Target, an ArnR1-like winged helix-turn-helix domain-containing protein from Euryarchaeota: MNTEYRTSNVIILNILECVLKKSSCTNDVLKSHILQYANMKTTMAEKYLKILEDAGYLTKEEKDWGKRKVICYRATEKGIERYKWFCKINEELGGV
Starting design, an 83-residue minibinder: SEEDEKQEVKDFIDAVEKKKVPKSERATAIILMVELRRYLRQQKDEKKREKIKELMKKLNKAIDKNDKKEIKKVVKEIRKVLN

Predicted structure:
Amino acid sequence: MNTEYRTSNVIILNILECVLKKSSCTNDVLKSHILQYANMKTTMAEKYLKILEDAGYLTKEEKDWGKRKVICYRATEKGIERYKWFCKINEELGGV
Amino acid sequence: SEEDEKQEVKDFIDAVEKKKVPKSERATAIILMVELRRYLRQQKDEKKREKIKELMKKLNKAIDKNDKKEIKKVVKEIRKVLN
Repeated sequence: MNTEYRTSNVIILNILECVLKKSSCTNDVLKSHILQYANMKTTMAEKYLKILEDAGYLTKEEKDWGKRKVICYRATEKGIERYKWFCKINEELGGV
Repeated sequence: SEEDEKQEVKDFIDAVEKKKVPKSERATAIILMVELRRYLRQQKDEKKREKIKELMKKLNKAIDKNDKKEIKKVVKEIRKVLN
């Protein structure tokens, strides 16, 4: 069984990348989009989304999709700046 | 202001071309998408808005495909629109 392990930093970067890329195109960013983009299971995604929300990198927003309410995620200004920092630090440490 | 956001985009593209930012074309393209969205909030010229939106869609697709050549091509087109 070959399972690729990712560090928490890589997981966080993947989630922020998804949110930033999709929200820059005016797309609503759902949990399901993050699961697919970051290739992660629901329980892991919920864990990291809570961590990122508590740290002030992401916010949640309820939106009406017809007869159903959905949770959409957006990056805060802090989240955007931290994404930029993580990218630069990752490069300095040899993460290509 | 519109001029400030335009200059920030130009400065970022210049930094990419001078290799002063991360090697990852994907990460640099995503950062550029964020900066372009900020610029669009200030831009009032409908023709320029539509062109930039079109280029952002192309950039988004190139990011999805991890197509480094297309990313570089679209970045050059974006710079032309800003000049």

Every structure and every verdict on binding below was computed, the verdicts coming from a predicted interface score; nothing was measured at the bench.

The site lay mostly on target helices. Its greasy and aromatic part was formed by L20, I80, Y83 and C87, with Y37 nearby. Around these sat charged residues: the acids E17, E77 and E91, and the bases K21, K22, K84 and K88, with R74 on a strand. S23, S24 and C25 completed one edge, next to N27 in a loop.

The binder met this surface chiefly with helix 2. Its I30, I31 and V34 covered the greasy part, while R26, E35 and R38 paired with target E17, K84 and E77. Binder M33 and R37 lay against target S24. From helix 3, N60, I63 and D64 all reached target K21, and M56 touched S24. The loop before helix 2 brought P22 to target C87 and K23 to target E91.

Each variant was built on the template, meaning the best design so far, and compared with it.

## Variant 1: I30->V

I30, on binder helix 2, packed against target E17 and Y83. The substitution kept a greasy, branched side chain but removed one carbon.

For the I30->V variant, binding to the target probably improved. V30 still lay against E17 and Y83 and now also met target L20. The slightly smaller side chain may have settled more closely into this greasy patch. V30 was carried forward in the template.

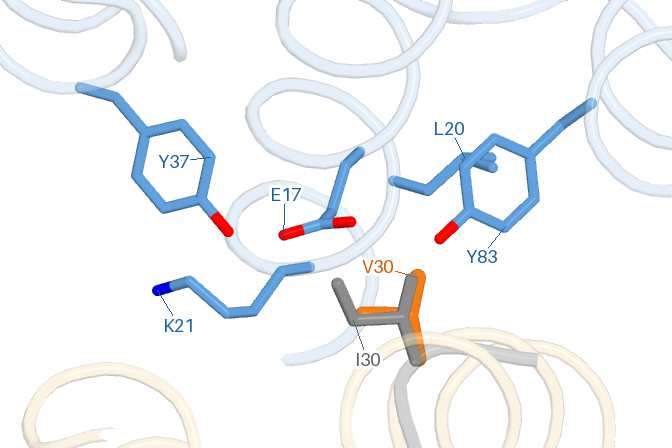
Close-up of I30->V, with the old side chain in gray, the new one in orange and target residues E17, L20, K21, Y37 and Y83 in blue. In every panel, a dashed line is a polar contact in that particular model; the text counts only contacts that most of the models share.

## Variant 2: K18->Y with K23->N

K18, on binder helix 1, had no lasting contact with the target. K23, in the loop, lay along target E91, where its positive charge faced a negative one. The pair of substitutions put an aromatic ring at 18 and a short, neutral amide at 23.

Predicted change in binding for K18->Y with K23->N: a decrease. The model gave no reliable placement for either new side chain. With no contacts to read and the two substitutions not separated, the cause stayed open. The template stayed as it was.

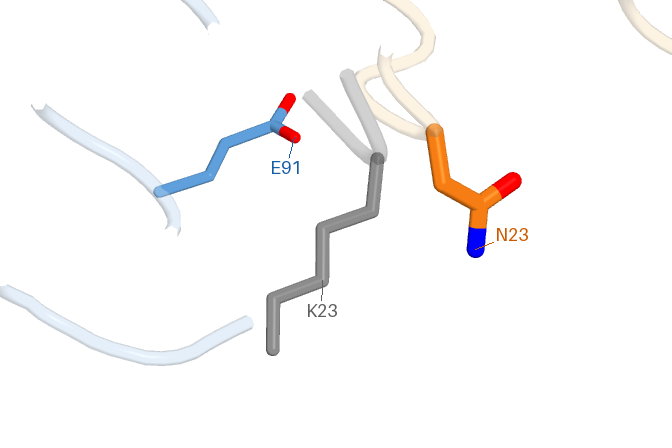
Close-up of K23->N beside target residue E91.

## Variant 3: A27->I

A27, on binder helix 2, made a small contact with target C87. Isoleucine is much bulkier and branches close to the backbone.

The A27->I variant bound the target worse, probably. Its interface could not be modelled with confidence, so no new contacts could be read. A likely reason was size: where alanine fitted, isoleucine may have been too large. The template kept A27.

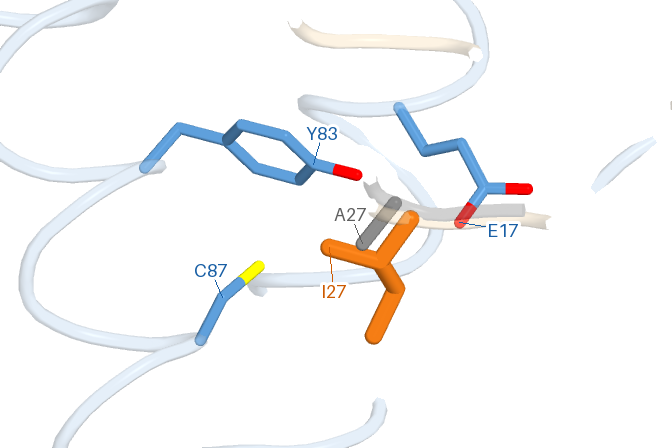
Close-up of A27->I with target residues E17, Y83 and C87.

## Variant 4: K23->Y, I31->F and I63->V

Three binder positions changed together. K23 lay along target E91, I31 on helix 2 packed on target Y83 and K84, and I63 on helix 3 packed on target K21.

The short version for this triple variant: likely no change. Y23 moved its contact to target C87 and K88, F31 kept Y83 and K84 and added C87, and V63 stayed on K21. Binder M33 also came to rest on K21. The contacts did not show why these extra touches brought no predicted gain. The template was not replaced.

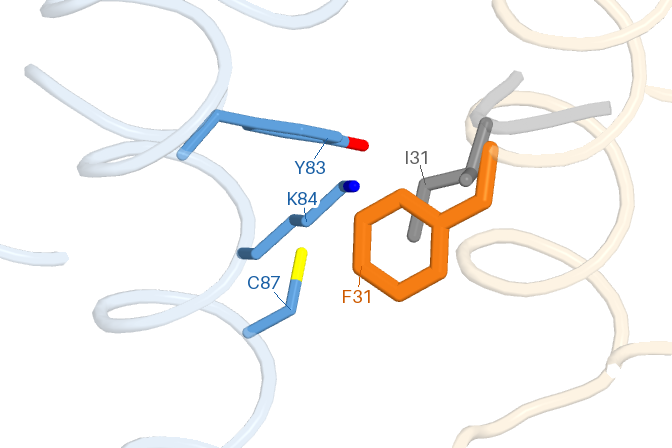
Close-up of I31->F with target residues Y83, K84 and C87.

## Variant 5: E35->Q

E35, on binder helix 2, formed a salt bridge with target K84. Glutamine has nearly the same size and shape but no charge.

After E35->Q, the binder was predicted to bind more loosely. No dependable pose emerged for Q35. Because the side chains differ mainly in charge, the lost attraction to K84 was the simplest explanation. E35 remained in the template.

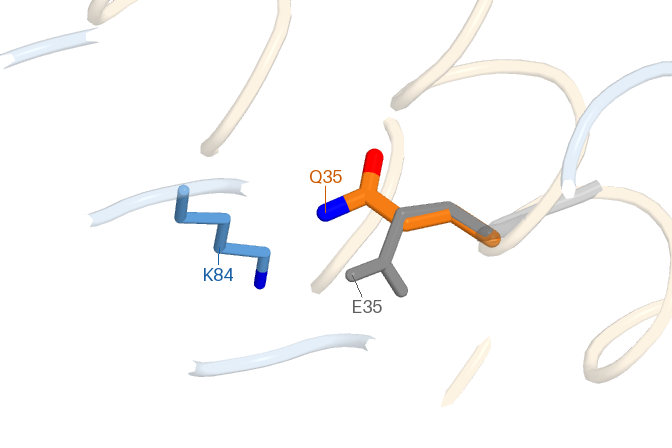
Close-up of E35->Q beside target residue K84, with the variant laid onto the earlier design's pose.

## Variant 6: R26->N with A27->L

R26, on binder helix 2, held target E17 through a salt bridge and packing, and hydrogen-bonded to target Y37. Its neighbor A27 touched target C87. The substitutions shortened and neutralized the first residue and enlarged the second.

For the R26->N, A27->L variant, binding to the target probably deteriorated, and by a large margin. Neither new residue could be placed with confidence. Bulk at 27 was a plausible cause, as with isoleucine there, but this pair could not show how much of the loss belonged to either substitution. The template kept R26 and A27.

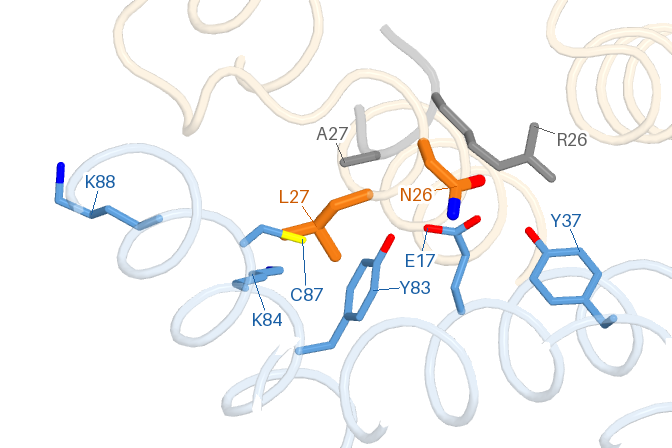
Close-up of R26->N and A27->L with target residues E17, Y37, Y83, K84, C87 and K88, the variant laid onto the earlier design's pose.

## Variant 7: V30->F

V30, the valine carried forward earlier, packed on target E17, L20 and Y83. Phenylalanine is also greasy, but it is considerably larger and has a flat ring.

Predicted change in binding for V30->F: a large decrease. The model lost its confident view of the interface. Since greasiness was retained, excess size was the likelier problem, in keeping with the earlier predicted gain from trimming isoleucine to valine. V30 stayed.

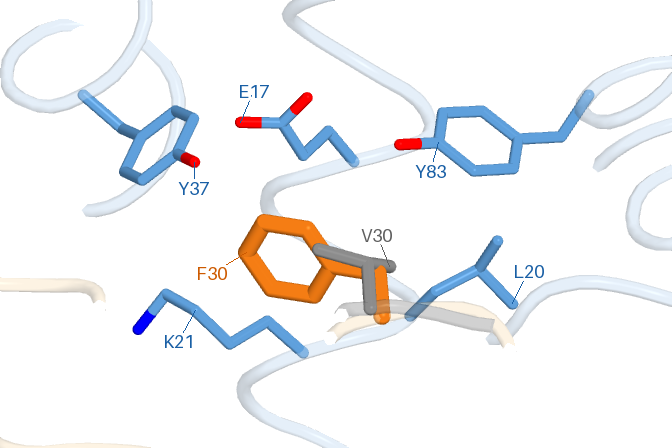
Close-up of V30->F with target residues E17, L20, K21, Y37 and Y83, the variant laid onto the earlier design's pose.

## Variant 8: E35->F, R37->N and D64->L

Binder E35 paired with target K84, R37 packed on target S24, and D64 on helix 3 paired with target K21. This variant replaced two acids with greasy residues and a long base with a short amide.

The triple variant bound the target far worse, probably. None of the three new side chains had a trustworthy position. Removing two negative charges that faced target lysines offered a reasonable explanation, though no single substitution could be blamed. The template was unchanged.

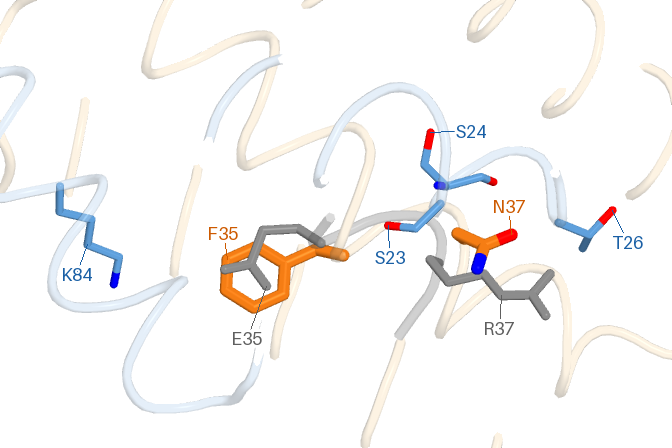
Close-up of R37->N and E35->F with target residues S23, S24, T26 and K84.

## Variant 9: K23->A with R26->N

K23 lay along target E91. R26 still had its salt bridge and packing with target E17 and its hydrogen bond to Y37. Both basic side chains were replaced by small, neutral ones.

The short version for K23->A with R26->N: likely better binding. A23 only grazed target C87 and E91, and N26 only grazed E17. Elsewhere, binder P22 gained packing on target K88, and M33 gained packing on K21. One possible reason was that charged side chains must shed water to pair, so these may have returned less than they cost. The pair was not separated. A23 and N26 both entered the template.

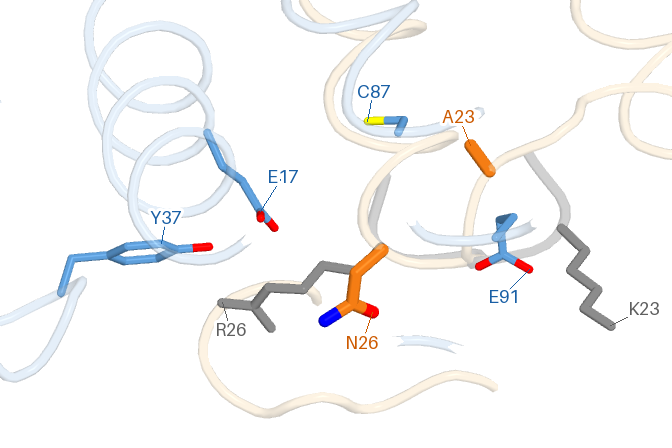
Close-up of R26->N and K23->A with target residues E17, Y37, C87 and E91.

## Variant 10: N26->R, N60->W and D64->E

N26 had only a slight contact with target E17. On helix 3, binder N60 hydrogen-bonded to target K21 and packed on C25, while D64 formed a salt bridge with K21. The variant restored arginine at 26, put a large ring at 60 and lengthened the acid at 64.

After these three substitutions, the binder was predicted to bind much more loosely. No confident arrangement was found for any of them. Tryptophan's bulk, replacing a compact polar residue, may have disturbed the helix 3 contacts, but the three effects remained mixed. The template did not change.

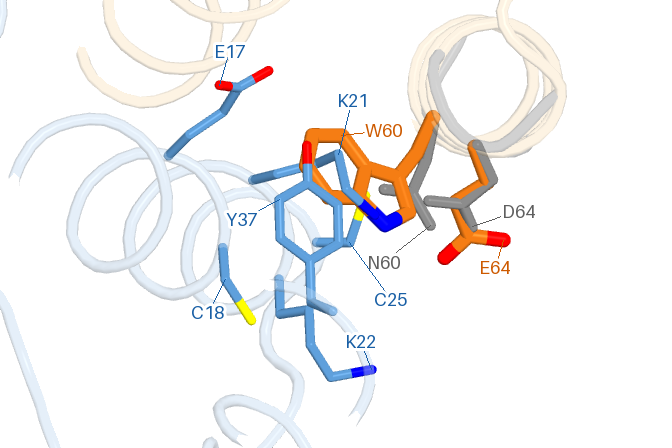
Close-up of N60->W and D64->E with target residues E17, C18, K21, K22, C25 and Y37, the variant laid onto the earlier design's pose.

## Variant 11: N26->R

This variant tested arginine at 26 alone. The template's N26 barely reached target E17.

For the N26->R variant, binding to the target probably deteriorated. R26 did recover the salt bridge with E17, and binder R37 gained a hydrogen bond to the backbone of target S23, though it sat near the like-charged R74. Binder M33 lost its packing on K21. The recovered charge pair apparently did not repay its cost, perhaps including the loss of water around both charges. N26 stayed.

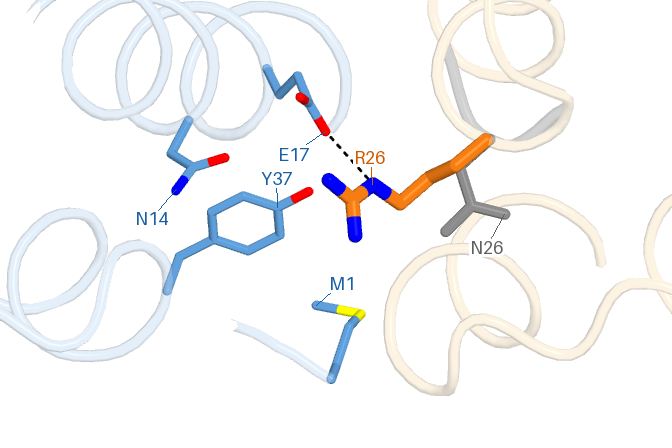
Close-up of N26->R with target residues M1, N14, E17 and Y37.

## Variant 12: K20->R, I31->L and R37->K

K20, in a binder loop, had no lasting target contact. I31 packed on target Y83 and K84, and R37 on target S24. All three substitutions kept the general character of the side chain.

Predicted change in binding for this triple variant: an increase. R20 still touched nothing steadily, and L31 kept both of its partners. K37 stayed on S24 and gained a hydrogen bond to the backbone of target S23, despite lying near R74. Binder A23 gained packing on C87, while E35 lost its salt bridge with K84. The new hydrogen bond may have helped, but credit could not be divided. R20, L31 and K37 were carried forward.

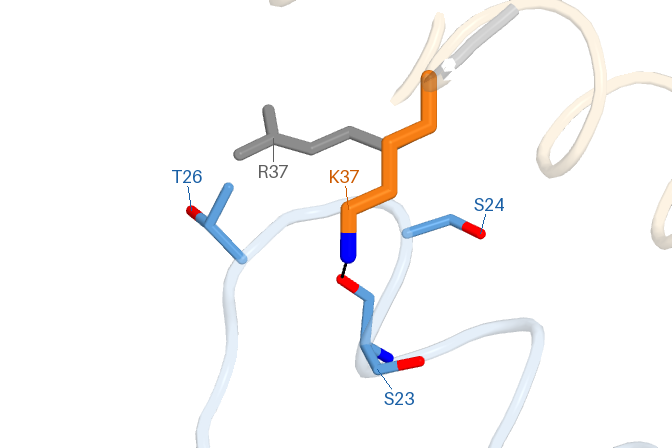
Close-up of R37->K with target residues S23, S24 and T26.

## Variant 13: S24->R, N26->R and N60->D

Binder S24, in the loop, made a hydrogen bond to target E91 through its backbone. N26 had no steady contact. N60 hydrogen-bonded to target K21 and packed on K21 and C25.

The triple variant bound the target much worse, probably, even though it gained charge pairs: R24 with E91, R26 with E17, and D60 with K21 and K22. R26 also hydrogen-bonded to Y37. However, the binder shifted on the target, and P22 lost its backbone hydrogen bond and packing with K88. The new attractions may have pulled the binder away from a better overall fit. The template was retained.

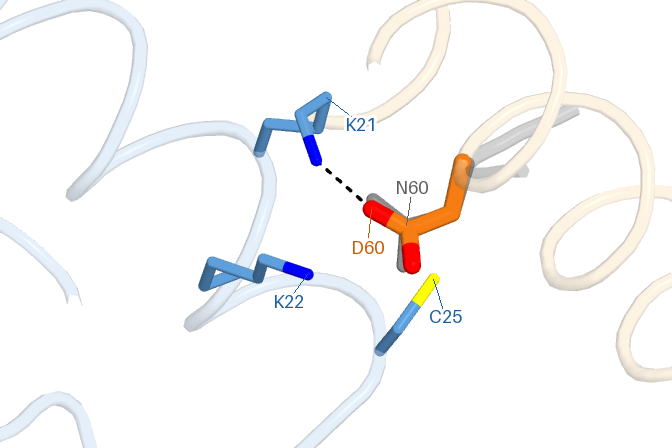
Close-up of N60->D with target residues K21, K22 and C25.

## Variant 14: M33->L

M33, on binder helix 2, packed on target K21 and S24. Leucine is similarly greasy but shorter and branched.

The short version for M33->L: likely much worse binding. L33 kept both contacts, and binder N60 even gained hydrogen bonds to target S24 and the K21 backbone. Lost were the P22 backbone hydrogen bond with K88 and the A23 packing on C87. These changes did not clearly explain so large a drop; methionine's longer, more flexible shape may have suited the site better. M33 stayed.

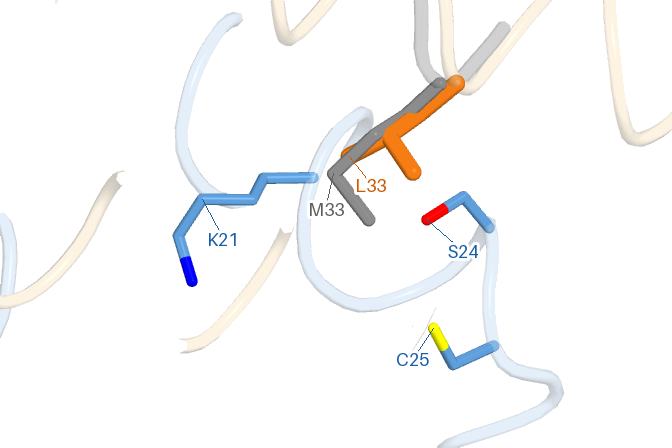
Close-up of M33->L with target residues K21, S24 and C25.

## Variant 15: A27->G

In the current template, A27 lightly touched target E17, Y83 and C87. Glycine removed its only side-chain carbon.

After A27->G, the binder was predicted to bind much more tightly. G27 kept the same light touches, and V30 lost its packing on K21. The contact list therefore did not account for the gain. Extra room at a tight point was a plausible reason, consistent with the poor results for larger residues here. G27 joined the template.

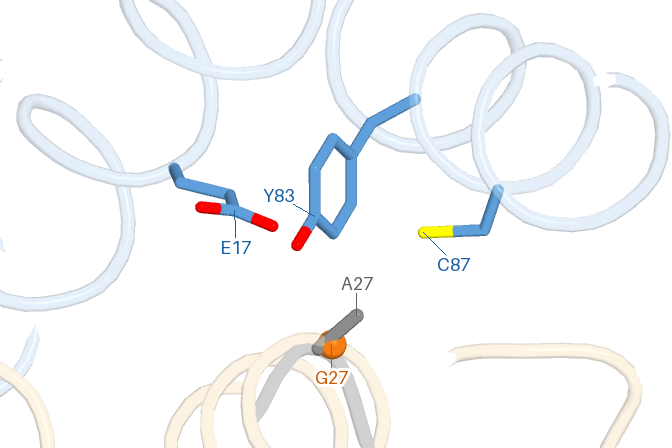
Close-up of A27->G with target residues E17, Y83 and C87.

## Variant 16: N60->D

N60 hydrogen-bonded to target K21 and packed on K21 and C25. Aspartate has a similar size but carries a negative charge, and here it was tried alone.

For the N60->D variant, binding to the target probably deteriorated sharply. D60 formed salt bridges with K21 and K22, and binder D64 also reached K22. Yet the pose shifted, P22 lost its contacts with K88, and binder S24 lost its backbone hydrogen bond to E91. Stronger local attraction may have come at the expense of the loop's fit. N60 was kept.

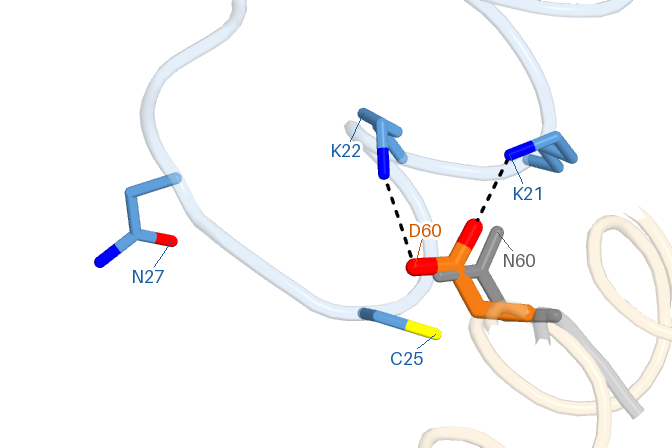
Close-up of N60->D with target residues K21, K22, C25 and N27.

## Variant 17: S24->Y with M33->L

Binder S24 held target E91 through its backbone, and M33 packed on target K21 and S24. The substitutions placed a large aromatic residue in the loop and returned leucine to position 33.

Predicted change in binding for S24->Y with M33->L: a large decrease. Y24 had no steady target contact, and L33 kept only K21. N60 gained hydrogen bonds to target S24 and the K21 backbone, but P22 lost K88 and A23 lost C87. Leucine at 33 had already done poorly alone, so the share due to tyrosine stayed unknown. The template was unchanged.

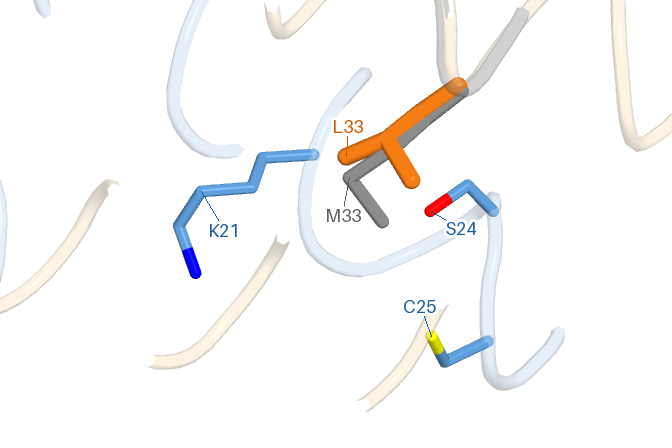
Close-up of M33->L with target residues K21, S24 and C25.

## The overall best

The best design was the A27->G variant, which also carried I30->V, K23->A, R26->N, K20->R, I31->L and R37->K. It was predicted to bind far better than the starting design, with a confidently modelled interface.

Final design: SEEDEKQEVKDFIDAVEKKRVPASENGTAVLLMVELKRYLRQQKDEKKREKIKELMKKLNKAIDKNDKKEIKKVVKEIRKVLN

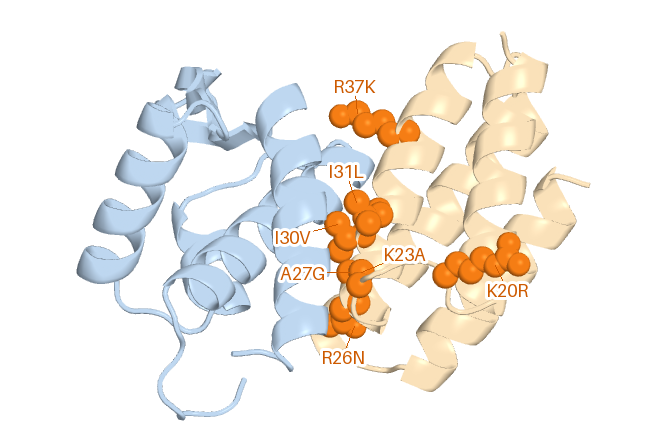
The whole final complex, with the target in pale blue, the binder in pale orange and the side chains that differ from the start as orange spheres.

## What this target wants from a binder

The predictions favored a closely fitted, greasy strip on helix 2. Position 30 wanted a small branched residue: valine beat isoleucine, and phenylalanine did badly. Leucine at 31 and valine at 34 covered target Y83, K84, L20 and I80. Position 27 wanted as little bulk as possible, with glycine best, although glycine can loosen a helix. Position 33 favored methionine over leucine, for reasons the contacts left unclear.

Around that strip, polar groups needed to suit the fit as well as the charge. N60 and D64 both served target K21, but a second acid at 60 was predicted to be harmful. R38 paired with target E77 in the first and final designs alike, and K37 reached the S23 backbone, though its own benefit was never isolated. At 26, asparagine was preferred to arginine despite target E17 nearby. Glutamate at 35 was better than glutamine early on, but its salt bridge later vanished in an improved design, so its value there remained uncertain.

The loop worked best with P22 against target K88, a small A23 near C87, and the backbone of S24 bonded to E91. The predictions advised against bulk at 27 and 30, and against adding charge pairs that shift the binder or disturb this loop.